User: A tyrosine on a loop stands out beside the helices of this site on a plant non-specific lipid-transfer protein. The binder is an 80-residue minibinder.

Target: MLMRPGAMALTCPDVVKPLMQCVQYLIGEALLPAPACCDGVKQLKSMVTTPEDKRFACDCAKQAASHYPNLNDDAVRDLPNKCNSPISFPISKSIDCSTIG

Starting binder: NKIEIIKLMVAFLGAADPELYEKFKEVLERFEENGDLSEEELEDEFQEIFEEYEEENPDGDFEELFEAFQENFQEILENQ

Predicted structure:
Amino acid sequence: MLMRPGAMALTCPDVVKPLMQCVQYLIGEALLPAPACCDGVKQLKSMVTTPEDKRFACDCAKQAASHYPNLNDDAVRDLPNKCNSPISFPISKSIDCSTIG
Amino acid sequence: NKIEIIKLMVAFLGAADPELYEKFKEVLERFEENGDLSEEELEDEFQEIFEEYEEENPDGDFEELFEAFQENFQEILENQ
């Protein structure tokens, strides 16, 4: 899929690309997210607007976390607020994404 | 810790495509094991895997993701 029309379905590349700048913070190497990381969080928030999109984004994040079990749970939980970009669903390795409404 | 950062970056690619994950993971294991690859060789091997992936998947939506991966990888190298 080479274009991004406004009605296009969300993909996992759409979800993880903006978070790529957050990895140092997410593993606990940095105490605060860098400005580029927070820009990514804001982009993700603007793309993920419906409950269906939120569940899909949650599933992508869980898939990534399954490949990296040492992910810092507190960092993941705190990221939206530290970036002043609160989101309406938790991000967690263990969440049941089907419960996001 | 540079290797942990790289592992999470590869995990992000894995969320997008499990086949791509397995190829990157194999290179990472070689890098960790006995210092088989330099950091520059690691980046070169990632690039080669991705270029082959794009040839096999010309309609894929991964070019921007891999550009973000490489930019972040270069920043990690510069901060060491």
């Amino acid at each position: 899929m080479l274009m991004r029309p406004g009605a296009m379905a969300l993909t996992c590349p759409d979800v993880v690309k903006p978070l790529m700048q957050c990895v140092q913070y997410l593993i606990g190497e940095a105490l605060l997210p860098a400005p580029a990381c927070c820009d990514g969080v804001k982009q993700l928030k603007s793309m993920v607007t419906t409950p269906e999109d939120k569940r899909f984004a949650c599933d992508c994040a869980k898939q990534a976390a399954s490949h990296y079990p040492n992910l810092n749970d507190d960092a993941v939980r705190d990221l939206p607020n530290k970036c002043n970009s609160p989101i309406s669903f938790p991000i967690s390795k263990s969440i049941d994404c089907s419960t996001i409404g | 810790n540079k290797i942990e950062i790289i592992k999470l970056m590869v995990a992000f690619l894995g969320a997008a495509d499990p086949e791509l994950y397995e190829k990157f993971k194999e290179v990472l294991e070689r890098f960790e094991e006995n210092g088989d690859l330099s950091e520059e060789e690691l980046e070169d091997e990632f690039q080669e895997i991705f270029e082959e992936y794009e040839e096999e998947n010309p309609d894929g939506d991964f070019e921007e993701l891999f550009e973000a991966f490489q930019e972040n990888f270069q920043e990690i190298l510069e901060n060491q």

How should I read the comparisons?

Reply: All structures and binding effects here are computed; none is measured. Each step is compared with the parent, the best design so far. Mutated residues are the binder's, and the residues they touch are the target's.

User: Leu8 sits against the target's Val23, Leu26, Ile27, Tyr68 and Leu71, while Glu64 forms a salt bridge with Lys17. Is histidine in place of Leu8, with tyrosine in place of Glu64, an upgrade?

Reply: No, it's a large predicted downgrade. No reliable complex emerges. A polar ring may fit that greasy patch poorly, and tyrosine cannot form the salt bridge, but either mutation could be responsible.

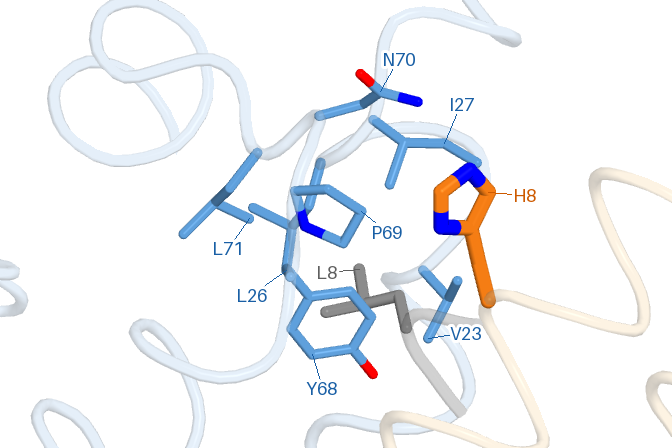
Histidine in place of Leu8 near the target's Val23, Ile27 and Tyr68, with the old side chain gray, the new orange and the target's residues blue. Dashes in these pictures mark polar contacts in a single prediction; the text follows the consensus of the predictions, so the two can differ.

User: Glu4 hydrogen-bonds to Tyr68, and Ile49 has no lasting target contact. Does alanine in place of Glu4, with valine in place of Ile49, improve affinity?

Reply: No, predicted affinity is steady. Ala4 only grazes Ile27 and Tyr68, and Val49 stays off the interface. The hydrogen bond seems dispensable here.

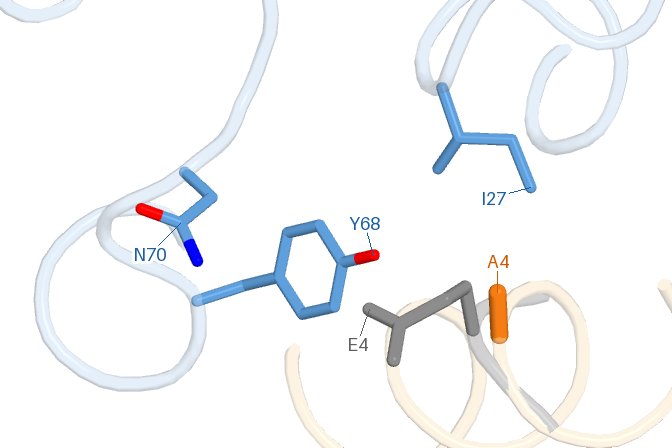
Alanine in place of Glu4, with the target's Ile27 and Tyr68.

User: Take glutamine in place of Leu8, in that greasy patch, and alanine in place of Tyr21, which rests on His67. Does this variant gain or lose affinity?

Reply: Neither, by prediction. Ala21 gives up His67. Gln8 keeps most of leucine's contacts and hydrogen-bonds to the backbone of the target's Ala64 and Tyr68, which may offset the cost of burying its amide.

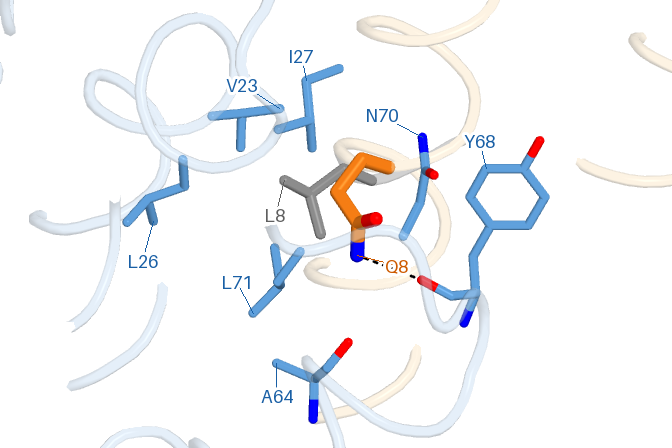
Glutamine in place of Leu8, with the target's Val23, Ala64 and Tyr68.

User: How would histidine in place of Tyr21, on His67, and tyrosine in place of Glu75, which brushes Gln21, change the interaction?

Reply: It likely wouldn't change it in the model. His21 stays against His67 and adds a hydrogen bond, while Tyr75 merely skims Gln24. Position 21 looks permissive.

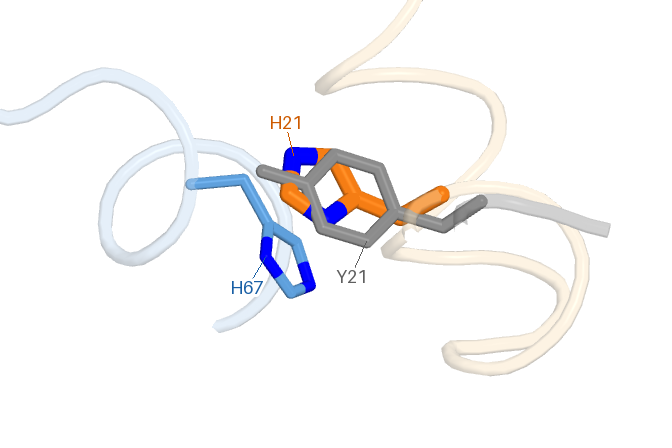
Histidine in place of Tyr21, with the target's His67.

User: I need a binder at least as good as the parent. Does asparagine in place of Leu8, by Val23, with tyrosine in place of Asn72, which hydrogen-bonds to Met20's backbone, clear that bar?

Reply: No, it is predicted to fall far short, with no dependable binding pose. Asparagine may be too short to satisfy its amide as glutamine does, or Tyr72 may crowd the target's helix.

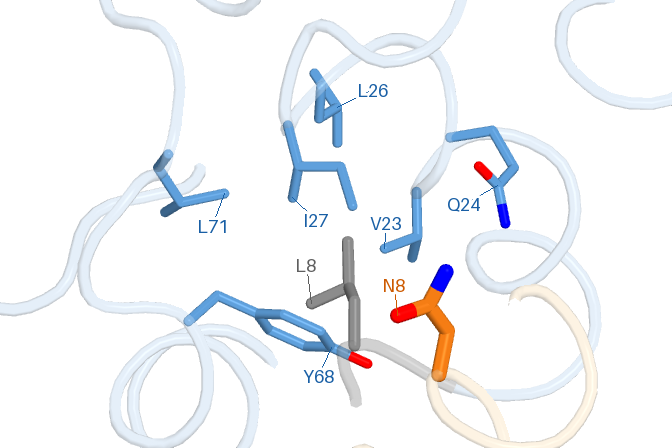
Asparagine in place of Leu8, with the target's Val23, Ile27 and Tyr68.

User: The binder's Ala11 touches His67, and its Ala68 touches Met20. What's the verdict on glutamine in place of Ala11 with serine in place of Ala68?

Reply: Unfavorable: much weaker predicted binding. Gln11 hardly reaches the target's Ala64 and His67, while Ser68 keeps Met20 and hydrogen-bonds to Gln21. The binder's Leu8 loses Leu26, Ile27 and Leu71, so the longer Gln11 may be displacing the first helix, though serine could contribute.

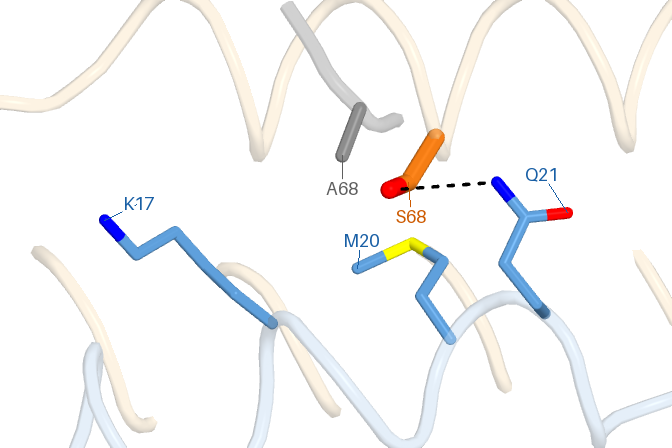
Serine in place of Ala68, with the target's Met20 and Gln21.

User: Asn1 makes a backbone hydrogen bond to Glu29. Is glutamine in place of Asn1, with leucine in place of Tyr21 beside His67, an upgrade?

Reply: No, it's a predicted sideways move. Gln1 leans on Glu29 and Leu21 on His67, which apparently needs no aromatic partner.

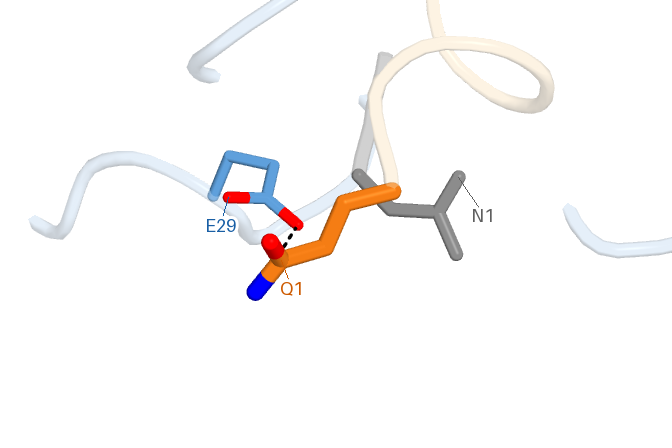
Glutamine in place of Asn1, with the target's Glu29.

User: Phe12 nestles among the target's Val16, Leu19, Met20, Val23 and Ala64, and Leu65 covers Pro13, Val16 and Lys17. Does leucine in place of Phe12, with isoleucine in place of Leu65, improve affinity?

Reply: No, computed affinity holds steady. Leu12 retains Val16, Leu19 and Met20, and Ile65 trades Pro13 for Met20. Both remain hydrophobic, which probably suffices.

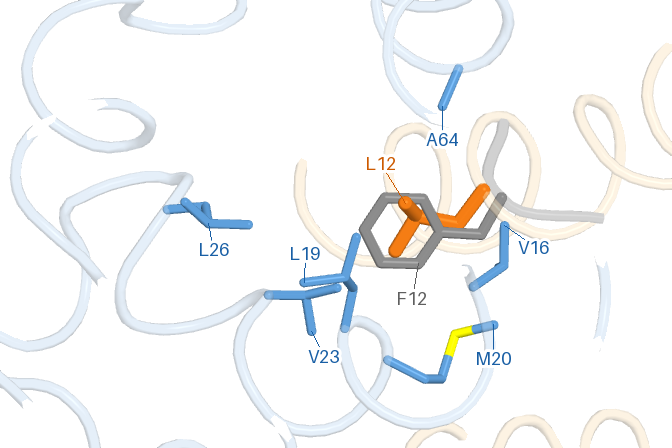
Leucine in place of Phe12, with the target's Val16, Leu19 and Met20.

User: Ile5 lies against Val23, Gln24 and Ile27, and Glu54 is off the interface. Does glutamine in place of Ile5, with leucine in place of Glu54, gain or lose affinity?

Reply: It gains predicted affinity and becomes the parent, carrying both mutations forward. Gln5 keeps isoleucine's neighbors and adds a hydrogen bond to Glu29, plausibly suiting the patch's polar rim. Leu54 makes no steady target contact, but an indirect effect remains possible.

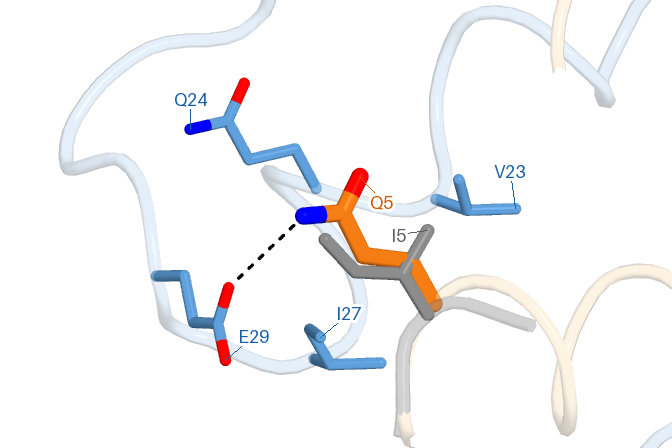
Glutamine in place of Ile5, with the target's Gln24, Ile27 and Glu29.

User: Leu8 still fills its patch, and Glu75 brushes Gln21. How would alanine in place of Leu8 and tyrosine in place of Glu75 change the interaction?

Reply: They are predicted to strengthen it, so both enter the new parent. Ala8 touches just Val23 and Tyr68, and Tyr75 skims Gln24. The binder's Ala11 now reaches Tyr68, and its Gln5 hydrogen-bonds to Gln24. A smaller residue may let the helix settle better, though the credit cannot be divided.

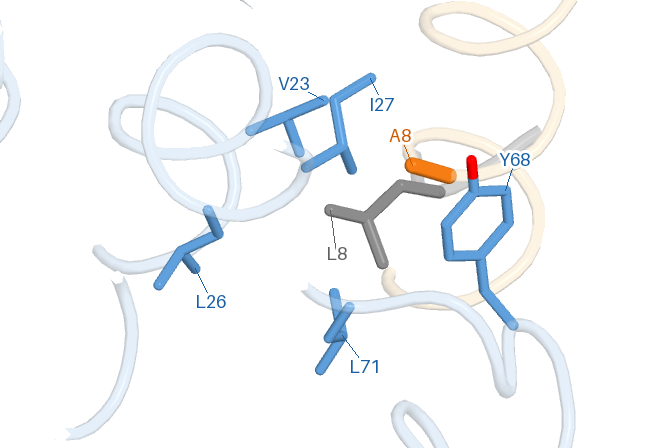
Alanine in place of Leu8, with the target's Val23 and Tyr68.

User: Asn72 now hydrogen-bonds to the target's Gln21, and Tyr21 still rests on His67. Does phenylalanine in place of Tyr21, with glutamine in place of Asn72, at least match the parent?

Reply: No, it falls short in the prediction. Phe21 keeps His67, while Gln72 lies against Met20 and Gln21 without the hydrogen bond. Given position 21's tolerance, that loss is the likelier cause.

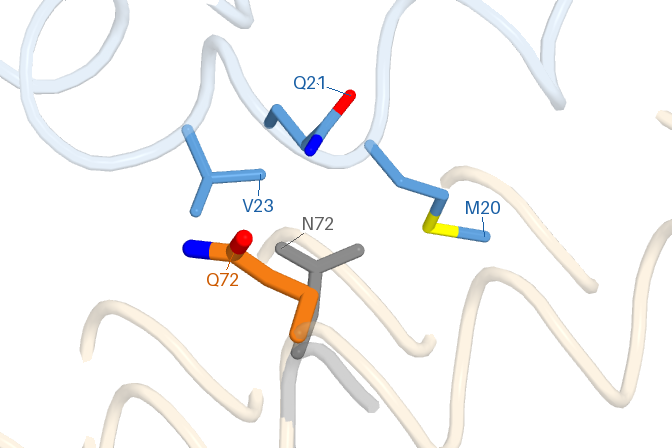
Glutamine in place of Asn72, with the target's Met20 and Gln21.

User: What's the verdict on glutamine in place of Asn1, bonded to Glu29, with proline in place of Ala15, which touches the target's Gln63 and Ala64?

Reply: Unfavorable: far weaker modelled binding. Gln1 keeps the backbone bond, and Pro15 additionally reaches Cys12 and Cys60, but the binder's Asp61 and Leu65 lose Pro13. Proline lacks a backbone amide hydrogen and may distort the helix.

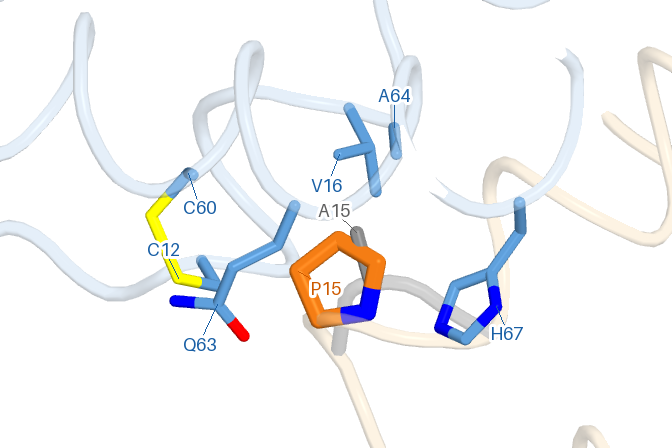
Proline in place of Ala15, with the target's Cys12, Cys60, Gln63 and Ala64.

User: Glu4 bonds to Tyr68, and Phe62 rests on Pro13. Is alanine in place of Glu4, with methionine in place of Phe62, an upgrade?

Reply: No, it's a predicted downgrade. Ala4 barely reaches the target, while Met62 still touches Pro13. Since Ala4 is tolerated in the starting design, losing the rigid ring may matter more, although the parent has changed.

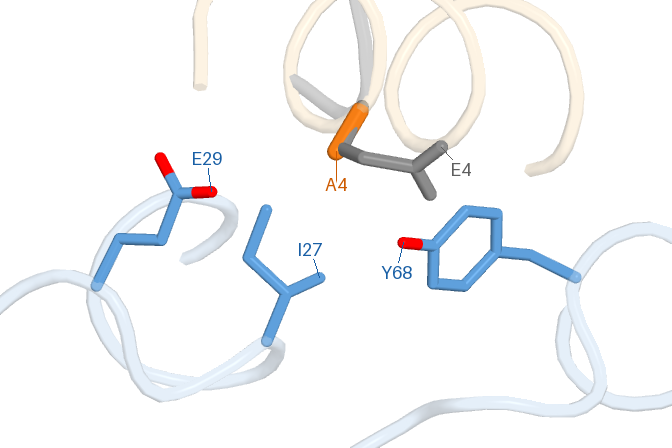
Alanine in place of Glu4, with the target's Ile27, Glu29 and Tyr68.

User: Ala16 touches Pro13, and Tyr75 skims Gln24. Does glutamate in place of Ala16, with glutamate in place of Tyr75, improve affinity?

Reply: No, predicted affinity drops sharply. Glu16 presses against Cys12 and Pro13, Glu75 has no stable contact, and the binder's Asp61 loses Thr11 and Pro13. A charge in that nonpolar corner is probably costly, though removing Tyr75 may also count.

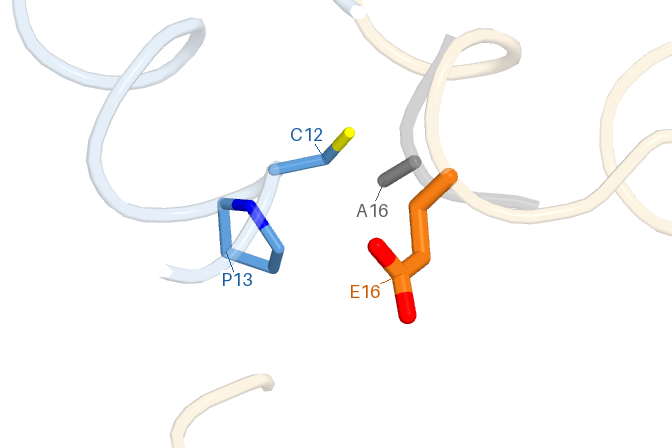
Glutamate in place of Ala16, with the target's Cys12 and Pro13.

User: Pro18 has no lasting target contact, and Tyr21 sits on His67. Does glutamate in place of Pro18, with phenylalanine in place of Tyr21, gain or lose affinity?

Reply: Neither gain nor loss is predicted. Phe21 keeps His67, and Glu18 hydrogen-bonds to Gln63 and His67. Such bonds may do little more than replace those to water.

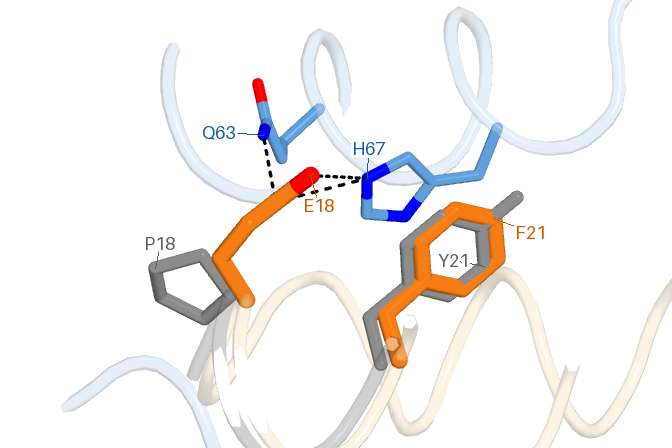
Glutamate in place of Pro18 and phenylalanine in place of Tyr21, with the target's Gln63 and His67.

User: How would tyrosine in place of Phe12, in the hollow around Leu19, and asparagine in place of Tyr75, near Gln24, change the interaction?

Reply: They are expected to weaken it. Tyr12 loses Met20, and Asn75 makes no steady contact. The hydroxyl may be unwelcome among nonpolar neighbors, but again Tyr75 is removed too.

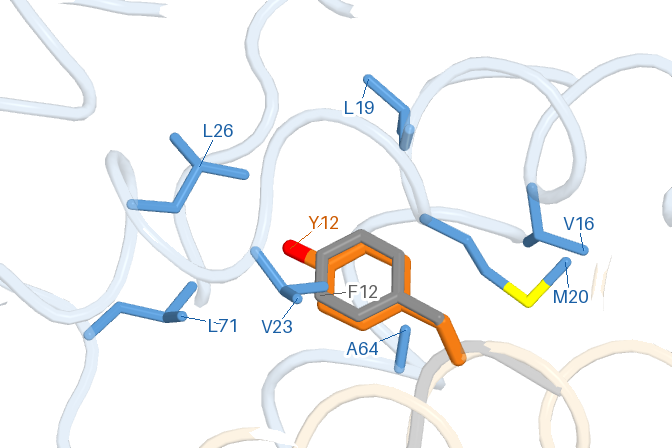
Tyrosine in place of Phe12, with the target's Val16, Leu19, Met20 and Val23.

User: The binder's Ala68 now touches Lys17, and Tyr75 grazes Gln24. Does leucine in place of Ala68, with phenylalanine in place of Tyr75, at least equal the parent?

Reply: Yes, it matches it in the prediction, and the parent stays. Leu68 extends to Met20 and Gln21 without evident benefit. Phe75 grazes Gln24 too, so the hydroxyl seems unnecessary.

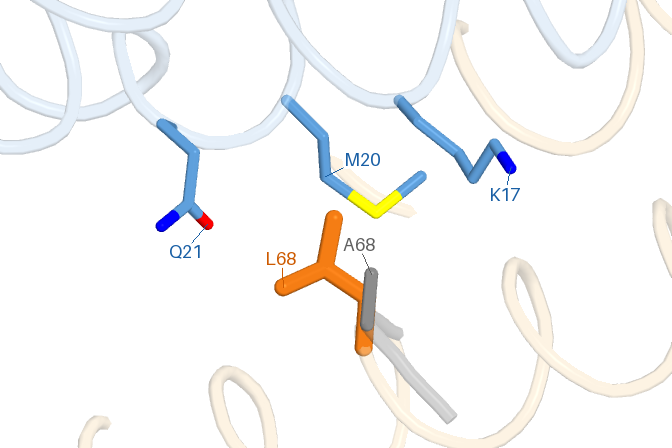
Leucine in place of Ala68, with the target's Lys17, Met20 and Gln21.

User: Which design is best overall?

Reply: The one carrying Gln5, Ala8, Leu54 and Tyr75. It is predicted to bind far better than the start, with a confidently modelled interface.

Final binder: NKIEQIKAMVAFLGAADPELYEKFKEVLERFEENGDLSEEELEDEFQEIFEEYLEENPDGDFEELFEAFQENFQYILENQ

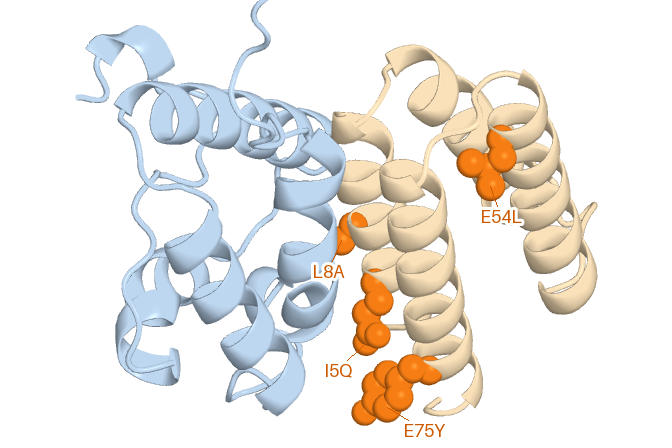
The whole final complex, target pale blue and binder pale orange, with side chains that differ from the start as orange spheres.

User: What does this target want from a binder?

Reply: The predictions favor nonpolar packing by the binder's first and fourth helices: phenylalanine or leucine at 12 against the target's Val16, Leu19 and Met20, supported by Phe62, Leu65 and Phe69. They favor alanine at binder positions 8, 11, 15 and 16. Around the rim, they favor Gln5 bonding to Gln24 and Glu29, Asn72 bonding to Gln21, and perhaps a ring at 75, while position 21 is flexible.

With the caution that every mutation comes paired, they argue against histidine or asparagine at 8, glutamine at 11, tyrosine at 12, proline at 15, glutamate at 16, methionine at 62 and larger residues at 72.